Interviewer: What chemical problem does this site on a GNAT family protein pose?

Designer: Its strands offer backbone groups that need hydrogen-bond partners, among side chains that range from charged to aromatic. A binder has to satisfy that backbone while suiting a mixed surface. All structures and binding outcomes here are computational predictions, and none comes from an assay.

Interviewer: The target sequence is: MLERPDIRALAAELGQADLELGESWCLVALLDEIGKPTALGAVGPSGRPDWASINLIGVREAKRSQGSGTRLHAHLLARAAQEFGWHVGRTEAENHAMRRVFERNGSREKARQLYFRPALP

The starting minibinder, of 79 residues, is: GMSPADRREAERLIAEISALNAADDAIDPDDPEADRQYAEIQAAMERRAARLEELGVDLEEYNTPYVEVITRLGPEPPR

A model of the two together, with the target as the first chain:
């Protein structure tokens, strides 16, 4: 899929010109009515057995705010379900749009995670 | 700057937060107690974050607040 020129062009448009996926990762693209890619995402192993991780690469700017992120995430979850029993996702606490995507697709929020640099300044 | 005693306390609190993250990852989401265990870990993390702020640690500079979600993809386990 990344070898398709139109997919590579969309990845570049989304700031991911050098996008590479591991062998166990699956790329999913949403297409418009004439078959042109409008959104990209990927799903693969999280590093925990039986848990999938999802990378929502992006939605073409002209197609944002039209539910494409929710639809893309749903397709990635469906693909993950073929191989994994669980999905784990993460977003910044202030990213309310992505949190709504998670909610609409049946994800459950856990406790907020705190991540620190290795040492204090 | 931070005093040496306050720095030692802050470093201990950060190590404890890392241990709480590892404990969270170890919880089986299908355990009947999982929601209670997640809530206890969150409360323990919040107490430590509050103490770090009292010590003068700017959590925005040293920490990015994230939410983590989980989604069941496989069938619910039999009883």
């Amino acid at each position: 899929m990344l070898e398709r020129p139109d997919i590579r062009a969309l990845a570049a448009e989304l700031g991911q010109a050098d996008l590479e996926l591991g062998e166990s990762w699956c790329l999913v693209a949403l297409l418009d009515e004439i078959g042109k890619p409008t959104a990209l995402g990927a799903v693969g192993p999280s590093g925990r057995p039986d848990w999938a991780s999802i990378n929502l690469i992006g939605v073409r700017e002209a197609k944002r705010s039209q539910g494409s992120g929710t639809r893309l995430h749903a397709h990635l979850l469906a693909r993950a379900a073929q191989e994994f029993g669980w999905h784990v996702g993460r977003t910044e606490a202030e990213n309310h749009a992505m949190r709504r995507v998670f909610e609409r697709n049946g994800s459950r929020e856990k406790a907020r995670q705190l991540y620190f640099r290795p040492a204090l300044p | 700057g931070m005093s040496p005693a306050d720095r030692r306390e802050a470093e201990r609190l950060i190590a404890e937060i890392s241990a709480l993250n590892a404990a969270d990852d170890a919880i089986d989401p299908d355990d009947p107690e999982a929601d209670r265990q997640y809530a206890e870990i969150q409360a323990a993390m919040e107490r430590r974050a509050a103490r770090l702020e009292e010590l003068g640690v700017d959590l925005e500079e040293y920490n990015t607040p994230y939410v983590e979600v989980i989604t069941r993809l496989g069938p619910e386990p039999p009883r």

How do they fit together?

Designer: The binder's strand, residues 63 to 72, pairs with target strands on both sides. Its two helices and their loops cover neighboring target residues, including K110, L114 and F116.

Interviewer: What does E68→D do in the binder's strand?

Designer: It is computed to be neutral. E68 lies against target V88, hydrogen-bonds to Q113 and forms a salt bridge with K110. The shorter aspartate keeps the backbone bond to K110 but pairs its charge with target R90, apparently an even trade. The starting design remains the current lead.

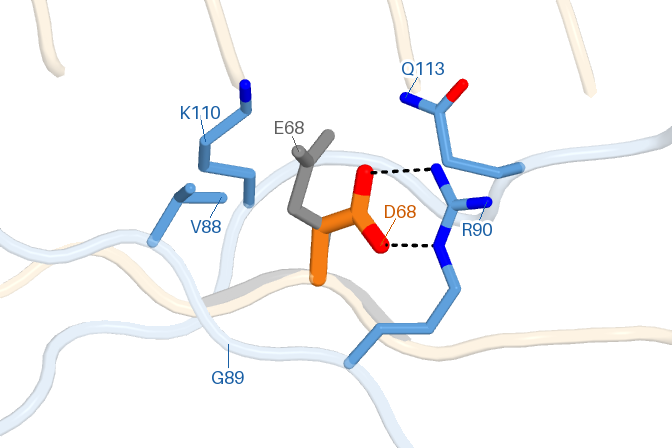
E68→D is shown near target V88, R90, K110 and Q113, with the old side chain gray, the new one orange and target residues blue. Here and below, any dashes link polar atoms that lie close in one sampled model; the discussion ignores those that don't recur across predictions.

Interviewer: And N63→A, where that strand begins?

Designer: This mutation is computed to be favorable, and the mutant becomes the current lead. N63 touches target L114, Y115 and F116 and hydrogen-bonds to the Y115 backbone. Alanine keeps only the F116 contact, but binder T64 now pairs with the Y115 backbone, among other shifts. A smaller side chain may let the strands settle together.

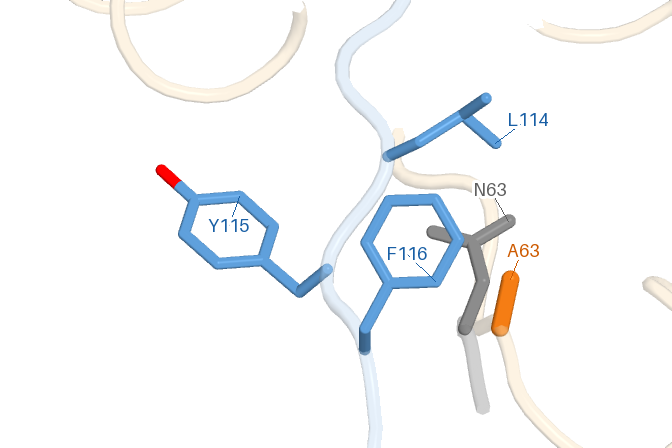
N63→A is shown with target L114, Y115 and F116.

Interviewer: What about E11→T in the first helix?

Designer: The computed effect is neutral, so E11 stays. Glutamate only grazes target L120, and threonine has no lasting contact, so little seems to be at stake.

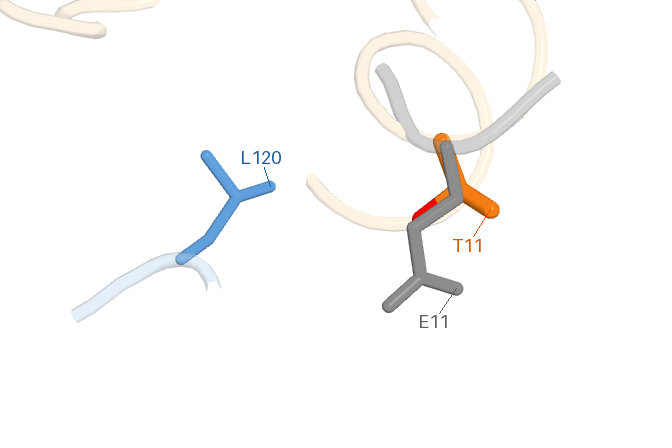
E11→T appears beside target L120.

Interviewer: How does L59→F fare, in the loop before the strand?

Designer: It is computed to be unfavorable, and leucine stays. Either residue rests on target F116, but the mutant loses first-helix contacts, including binder I17 with target L114 and the salt bridge from binder D25 to target K110. The bulkier ring may nudge that helix out of place.

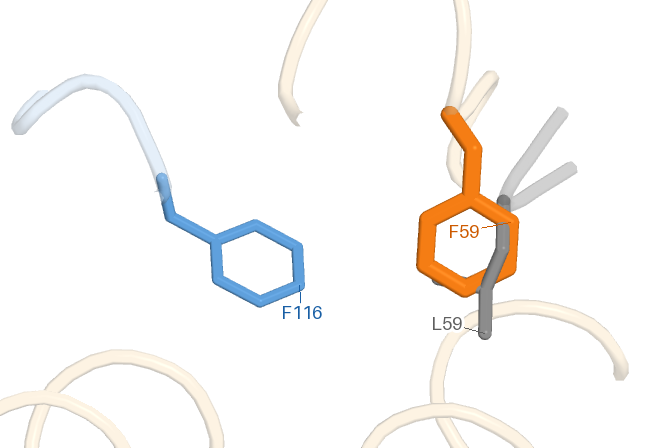
L59→F is drawn with target F116.

Interviewer: What happens with P65→L in the strand?

Designer: That is computed to be strongly unfavorable and is dropped. P65 sits against target A93 and L114 and makes a backbone hydrogen bond with A93. With leucine, the binder cannot be placed reliably, so there are no new contacts to interpret.

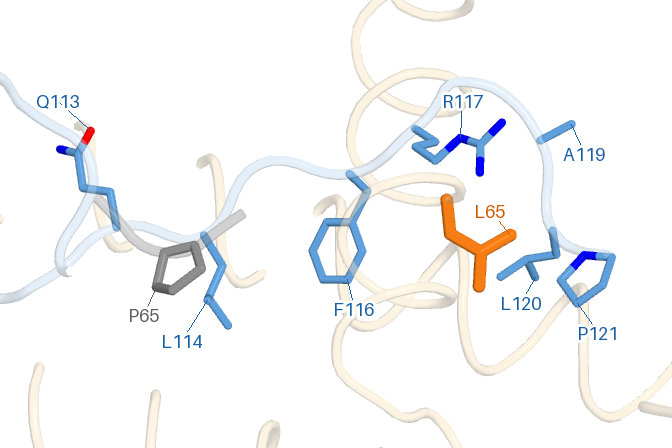
P65→L is overlaid on the current lead's pose, with target Q113, L114 and F116.

Interviewer: And P65→I?

Designer: Isoleucine, too, is computed to be strongly unfavorable, so proline stays. Its fit against target A93 and L114 again gives way to an uncertain placement. Perhaps the proline ring holds the backbone in a useful shape, or neither larger side chain fits.

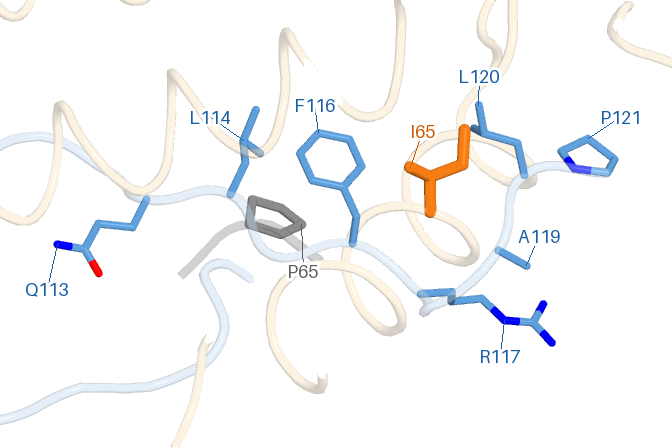
P65→I is superimposed on the current lead's pose, with target Q113, L114 and F116.

Interviewer: What does L73→Y do, just past the strand?

Designer: It comes out neutral in the computation, and leucine is kept. L73 nestles among target L77, A80, A81 and residues F84 to H87. Tyrosine retains the backbone bond to G85 but loses that packing. Binder D30 gains contact with target W86, though the contacts do not really explain why the loss costs so little.

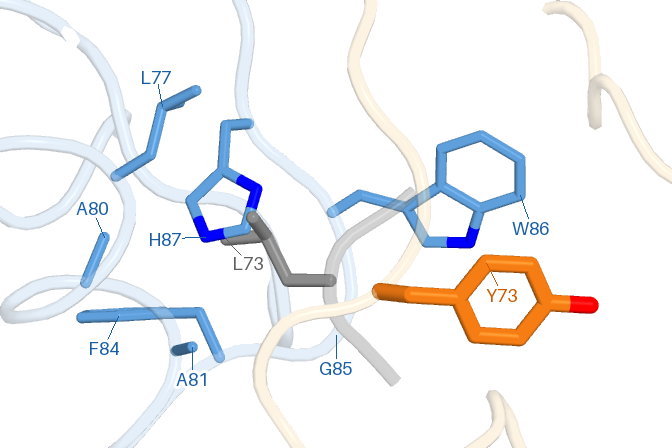
L73→Y is shown among target L77, A80, A81, F84 and W86.

Interviewer: How about Y66→E in the strand?

Designer: The swap is computed to be unfavorable, so Y66 remains. Tyrosine spreads across target R90, T91, E92 and Y115. Glutamate gains a salt bridge with R90 and keeps the backbone bond to Q113, but no longer reaches E92 or Y115. Broad aromatic coverage seems worth more here than a charge pair.

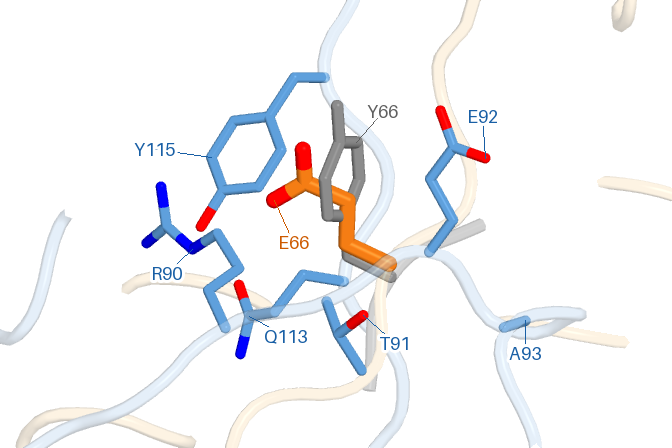
Y66→E appears with target R90, T91, E92 and Y115.

Interviewer: And D24→L in the first helix?

Designer: This one is computed to be strongly favorable and joins N63→A in the current lead. D24 forms a salt bridge with target K110, whereas leucine rests on target A111. The surrounding charges rearrange: binder D25 switches from target K110 to R90, and binder D35 and E68 lose their bridges to target R108 and K110, respectively. Binder N21 and I27 gain backbone hydrogen bonds to target Q113 and R48. Removing an acid from a crowded group may lower the cost of shedding water while adding nonpolar contact.

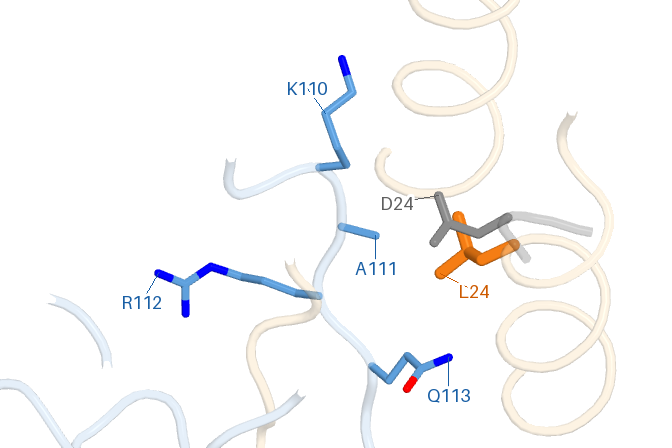
D24→L is drawn beside target K110, A111, R112 and Q113.

Interviewer: What comes of E61→K, in the loop before the strand?

Designer: Reversing the charge is computed to be neutral and is not carried forward. E61 only brushes target R117. Lysine hydrogen-bonds to it through the binder's backbone, which needs no particular side chain.

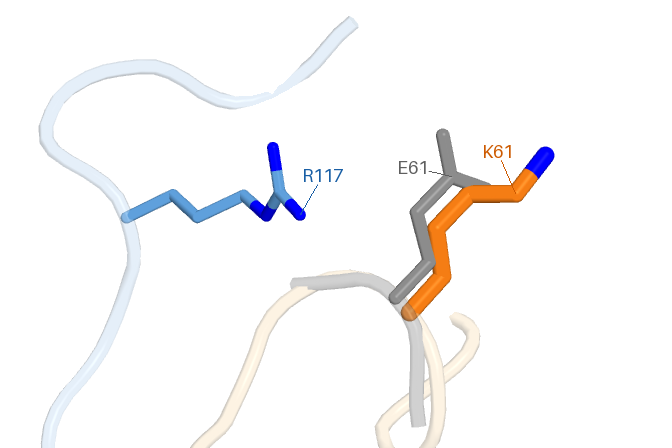
E61→K is shown next to target R117.

Interviewer: What about E68→L in the strand?

Designer: Leucine is computed to be favorable, making this mutant the current lead. By now E68 has a salt bridge with target R90 and a hydrogen bond to Q113. Leucine gives these up but lies against both residues and keeps the backbone bonds to target K110 and A111, while binder M45 gains contact with Q113. Since aspartate made no difference earlier, the benefit plausibly comes from placing an uncharged side chain against the hydrocarbon portions of polar neighbors.

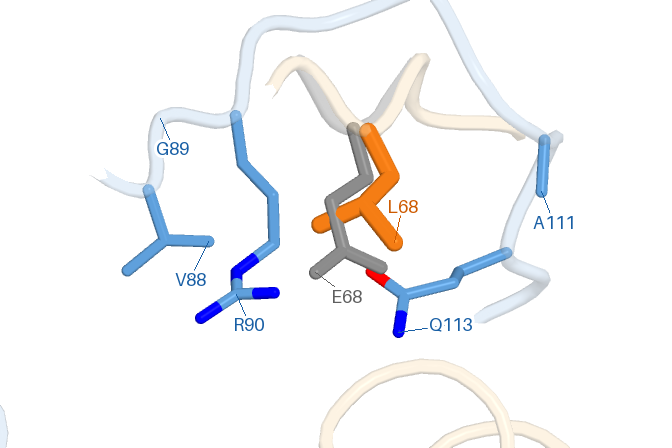
E68→L appears with target V88, R90, A111 and Q113.

Interviewer: And A49→I in the second helix?

Designer: Its computed effect is neutral, so alanine stays. Isoleucine makes fuller contact with target L114, which alanine hardly reaches. However, binder I17 loses L114 and binder V57 loses target L120, so the packing may simply be redistributed.

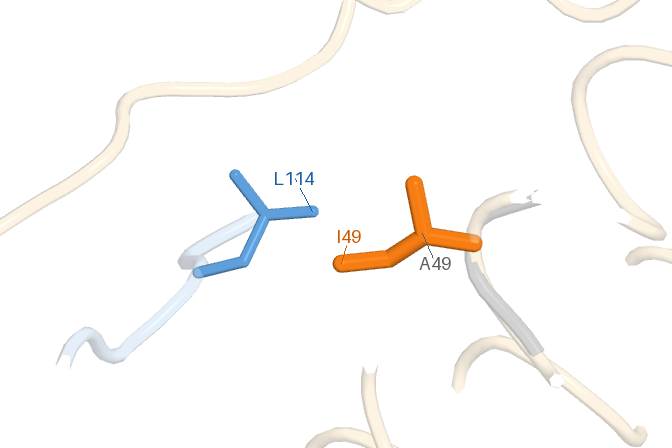
A49→I is drawn with target L114.

Interviewer: How does T71→V fare in the strand?

Designer: It is computed to be neutral, and threonine is retained. The T71 hydroxyl hydrogen-bonds to target H87 and S107. Valine, similar in shape, loses those bonds but keeps the backbone pairing with H87 and adds contact with target L77 and G106. Binder G74 also loses its bond to target G85. The gains and losses appear to cancel.

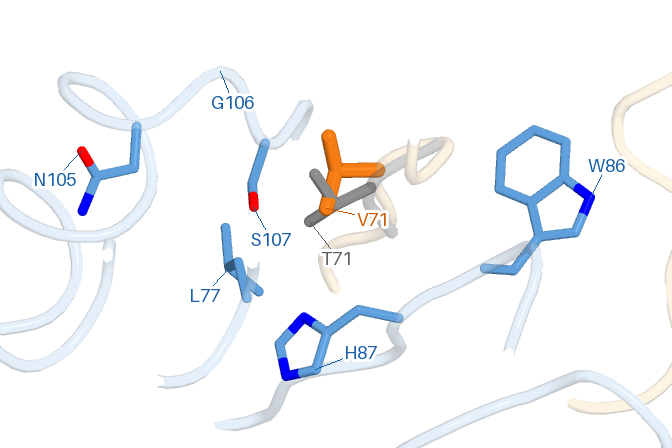
T71→V is shown near target L77, H87, G106 and S107.

Interviewer: What does V67→W do in the middle of the strand?

Designer: The added bulk is computed to be neutral, leaving the current lead unchanged. Both residues pair with the backbone of target T91 and touch A93, R99 and E109. Tryptophan trades packing against T91 for A111 and R112, suggesting spare room that offers little reward for being filled.

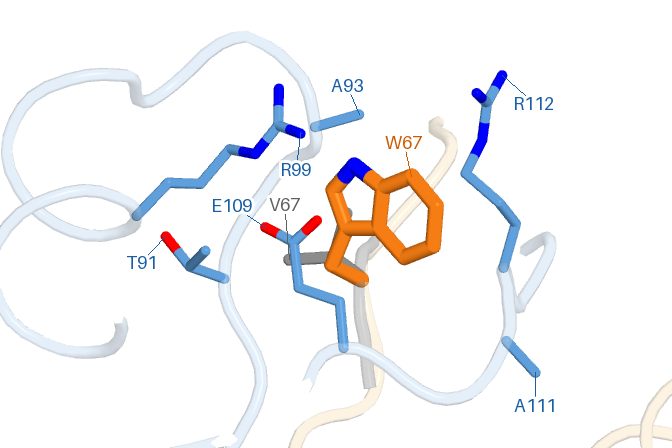
V67→W appears among target T91, A93, R99, E109, A111 and R112.

Interviewer: And L73→F, past the strand?

Designer: That mutant is computed to be neutral, so L73 stays. Phenylalanine keeps the backbone bond to target G85 and most of leucine's neighbors, apart from F84. As with tyrosine, binder G74 loses its own bond to G85. An aromatic ring seems tolerated without offering an advantage.

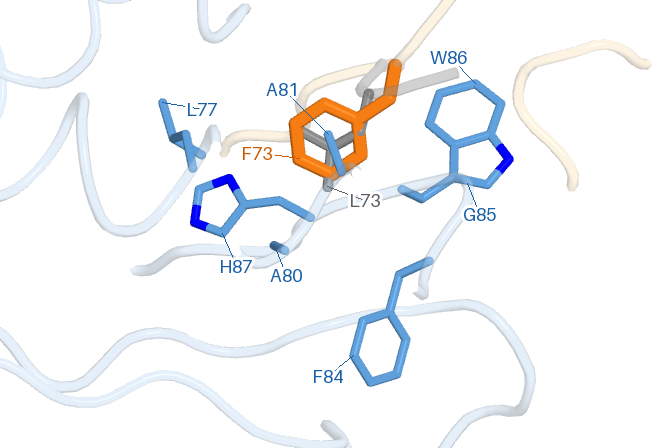
L73→F is drawn among target L77, A80, A81, F84 and W86.

Interviewer: What about Y62→F, just before the strand?

Designer: Removing the hydroxyl is computed to be neutral and is not adopted. Both residues touch target P121 and pair with the R117 backbone, so the hydroxyl looks dispensable. Phenylalanine adds packing against R117, while binder L59 loses target F116.

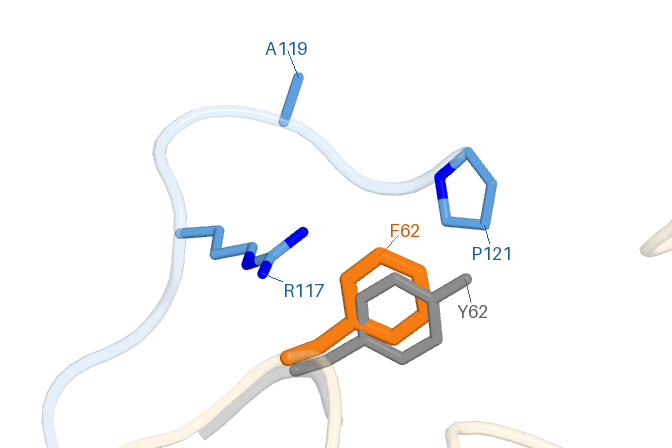
Y62→F is shown with target R117, A119 and P121.

Interviewer: How does V67→N turn out in the strand?

Designer: It is computed to be neutral, and valine remains. Asparagine keeps the backbone bond to target T91 and contact with A93, R99 and E109, and adds hydrogen bonds to E109 and R112. Those may only repay the bonds it gives up with water.

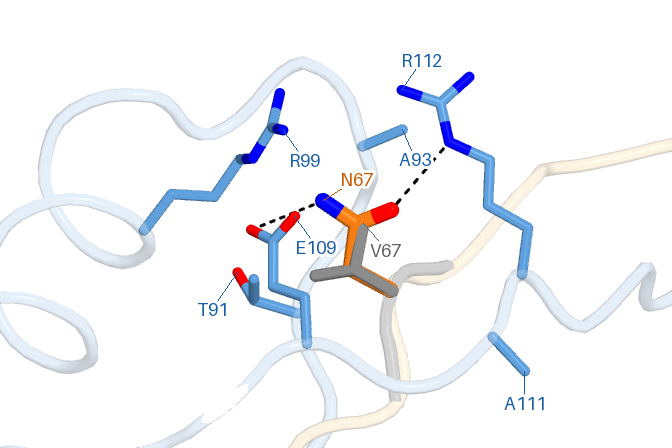
V67→N appears with target T91, R99, E109 and R112.

Interviewer: And L24→M in the first helix?

Designer: Methionine is computed to be neutral relative to leucine, which stays. It keeps the contact with target A111 and also reaches Q113. That fits the idea that nonpolar character matters more here than exact shape.

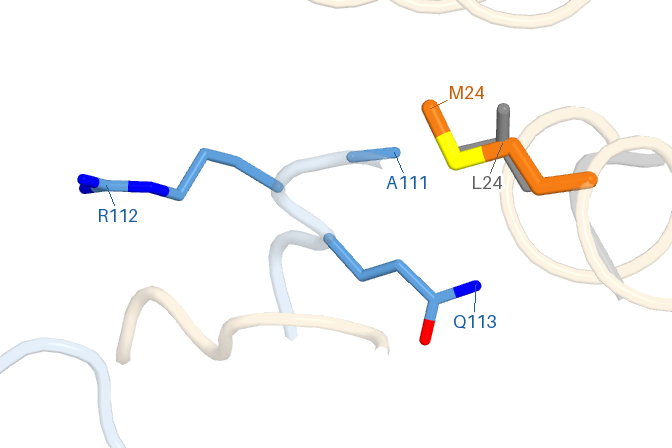
L24→M is drawn beside target A111, R112 and Q113.

Interviewer: Which design is best overall?

Designer: The one carrying N63→A, D24→L and E68→L. It is computed to be strongly favorable relative to the start, with a confidently predicted interface. Its sequence is: GMSPADRREAERLIAEISALNAALDAIDPDDPEADRQYAEIQAAMERRAARLEELGVDLEEYATPYVLVITRLGPEPPR

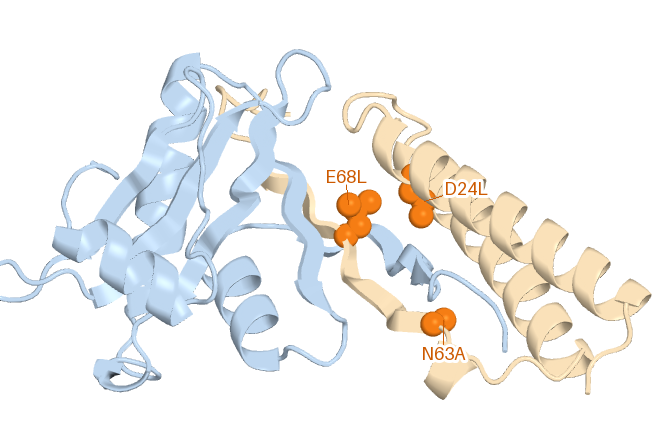
The whole final complex shows the target in pale blue and the binder in pale orange, with side chains that differ from the start as orange spheres.

Interviewer: So what does this target want from a binder?

Designer: The predictions favor a strand whose backbone pairs with the target on both sides, with proline at binder position 65 and tyrosine at 66. They favor a small residue at 63, leucine over glutamate at 68, and a nonpolar side chain at 24, leucine or methionine, against target A111.

Other modelled packing comes from binder I14 and I17 around target F116, binder V69 against target F102, and binder P29 and I70 against target W51 and W86, though no mutant tests these. Binder L73 meets target L77, A80 and A81, but that position accepts aromatic residues, and position 67 takes valine, tryptophan or asparagine about equally.

The predictions argue against leucine or isoleucine at 65, glutamate at 66 and phenylalanine at 59. They also caution against answering every target lysine or arginine with an acid: at binder positions 24, 66 and 68, an uncharged side chain that packs well is computed to do better than one that forms a salt bridge.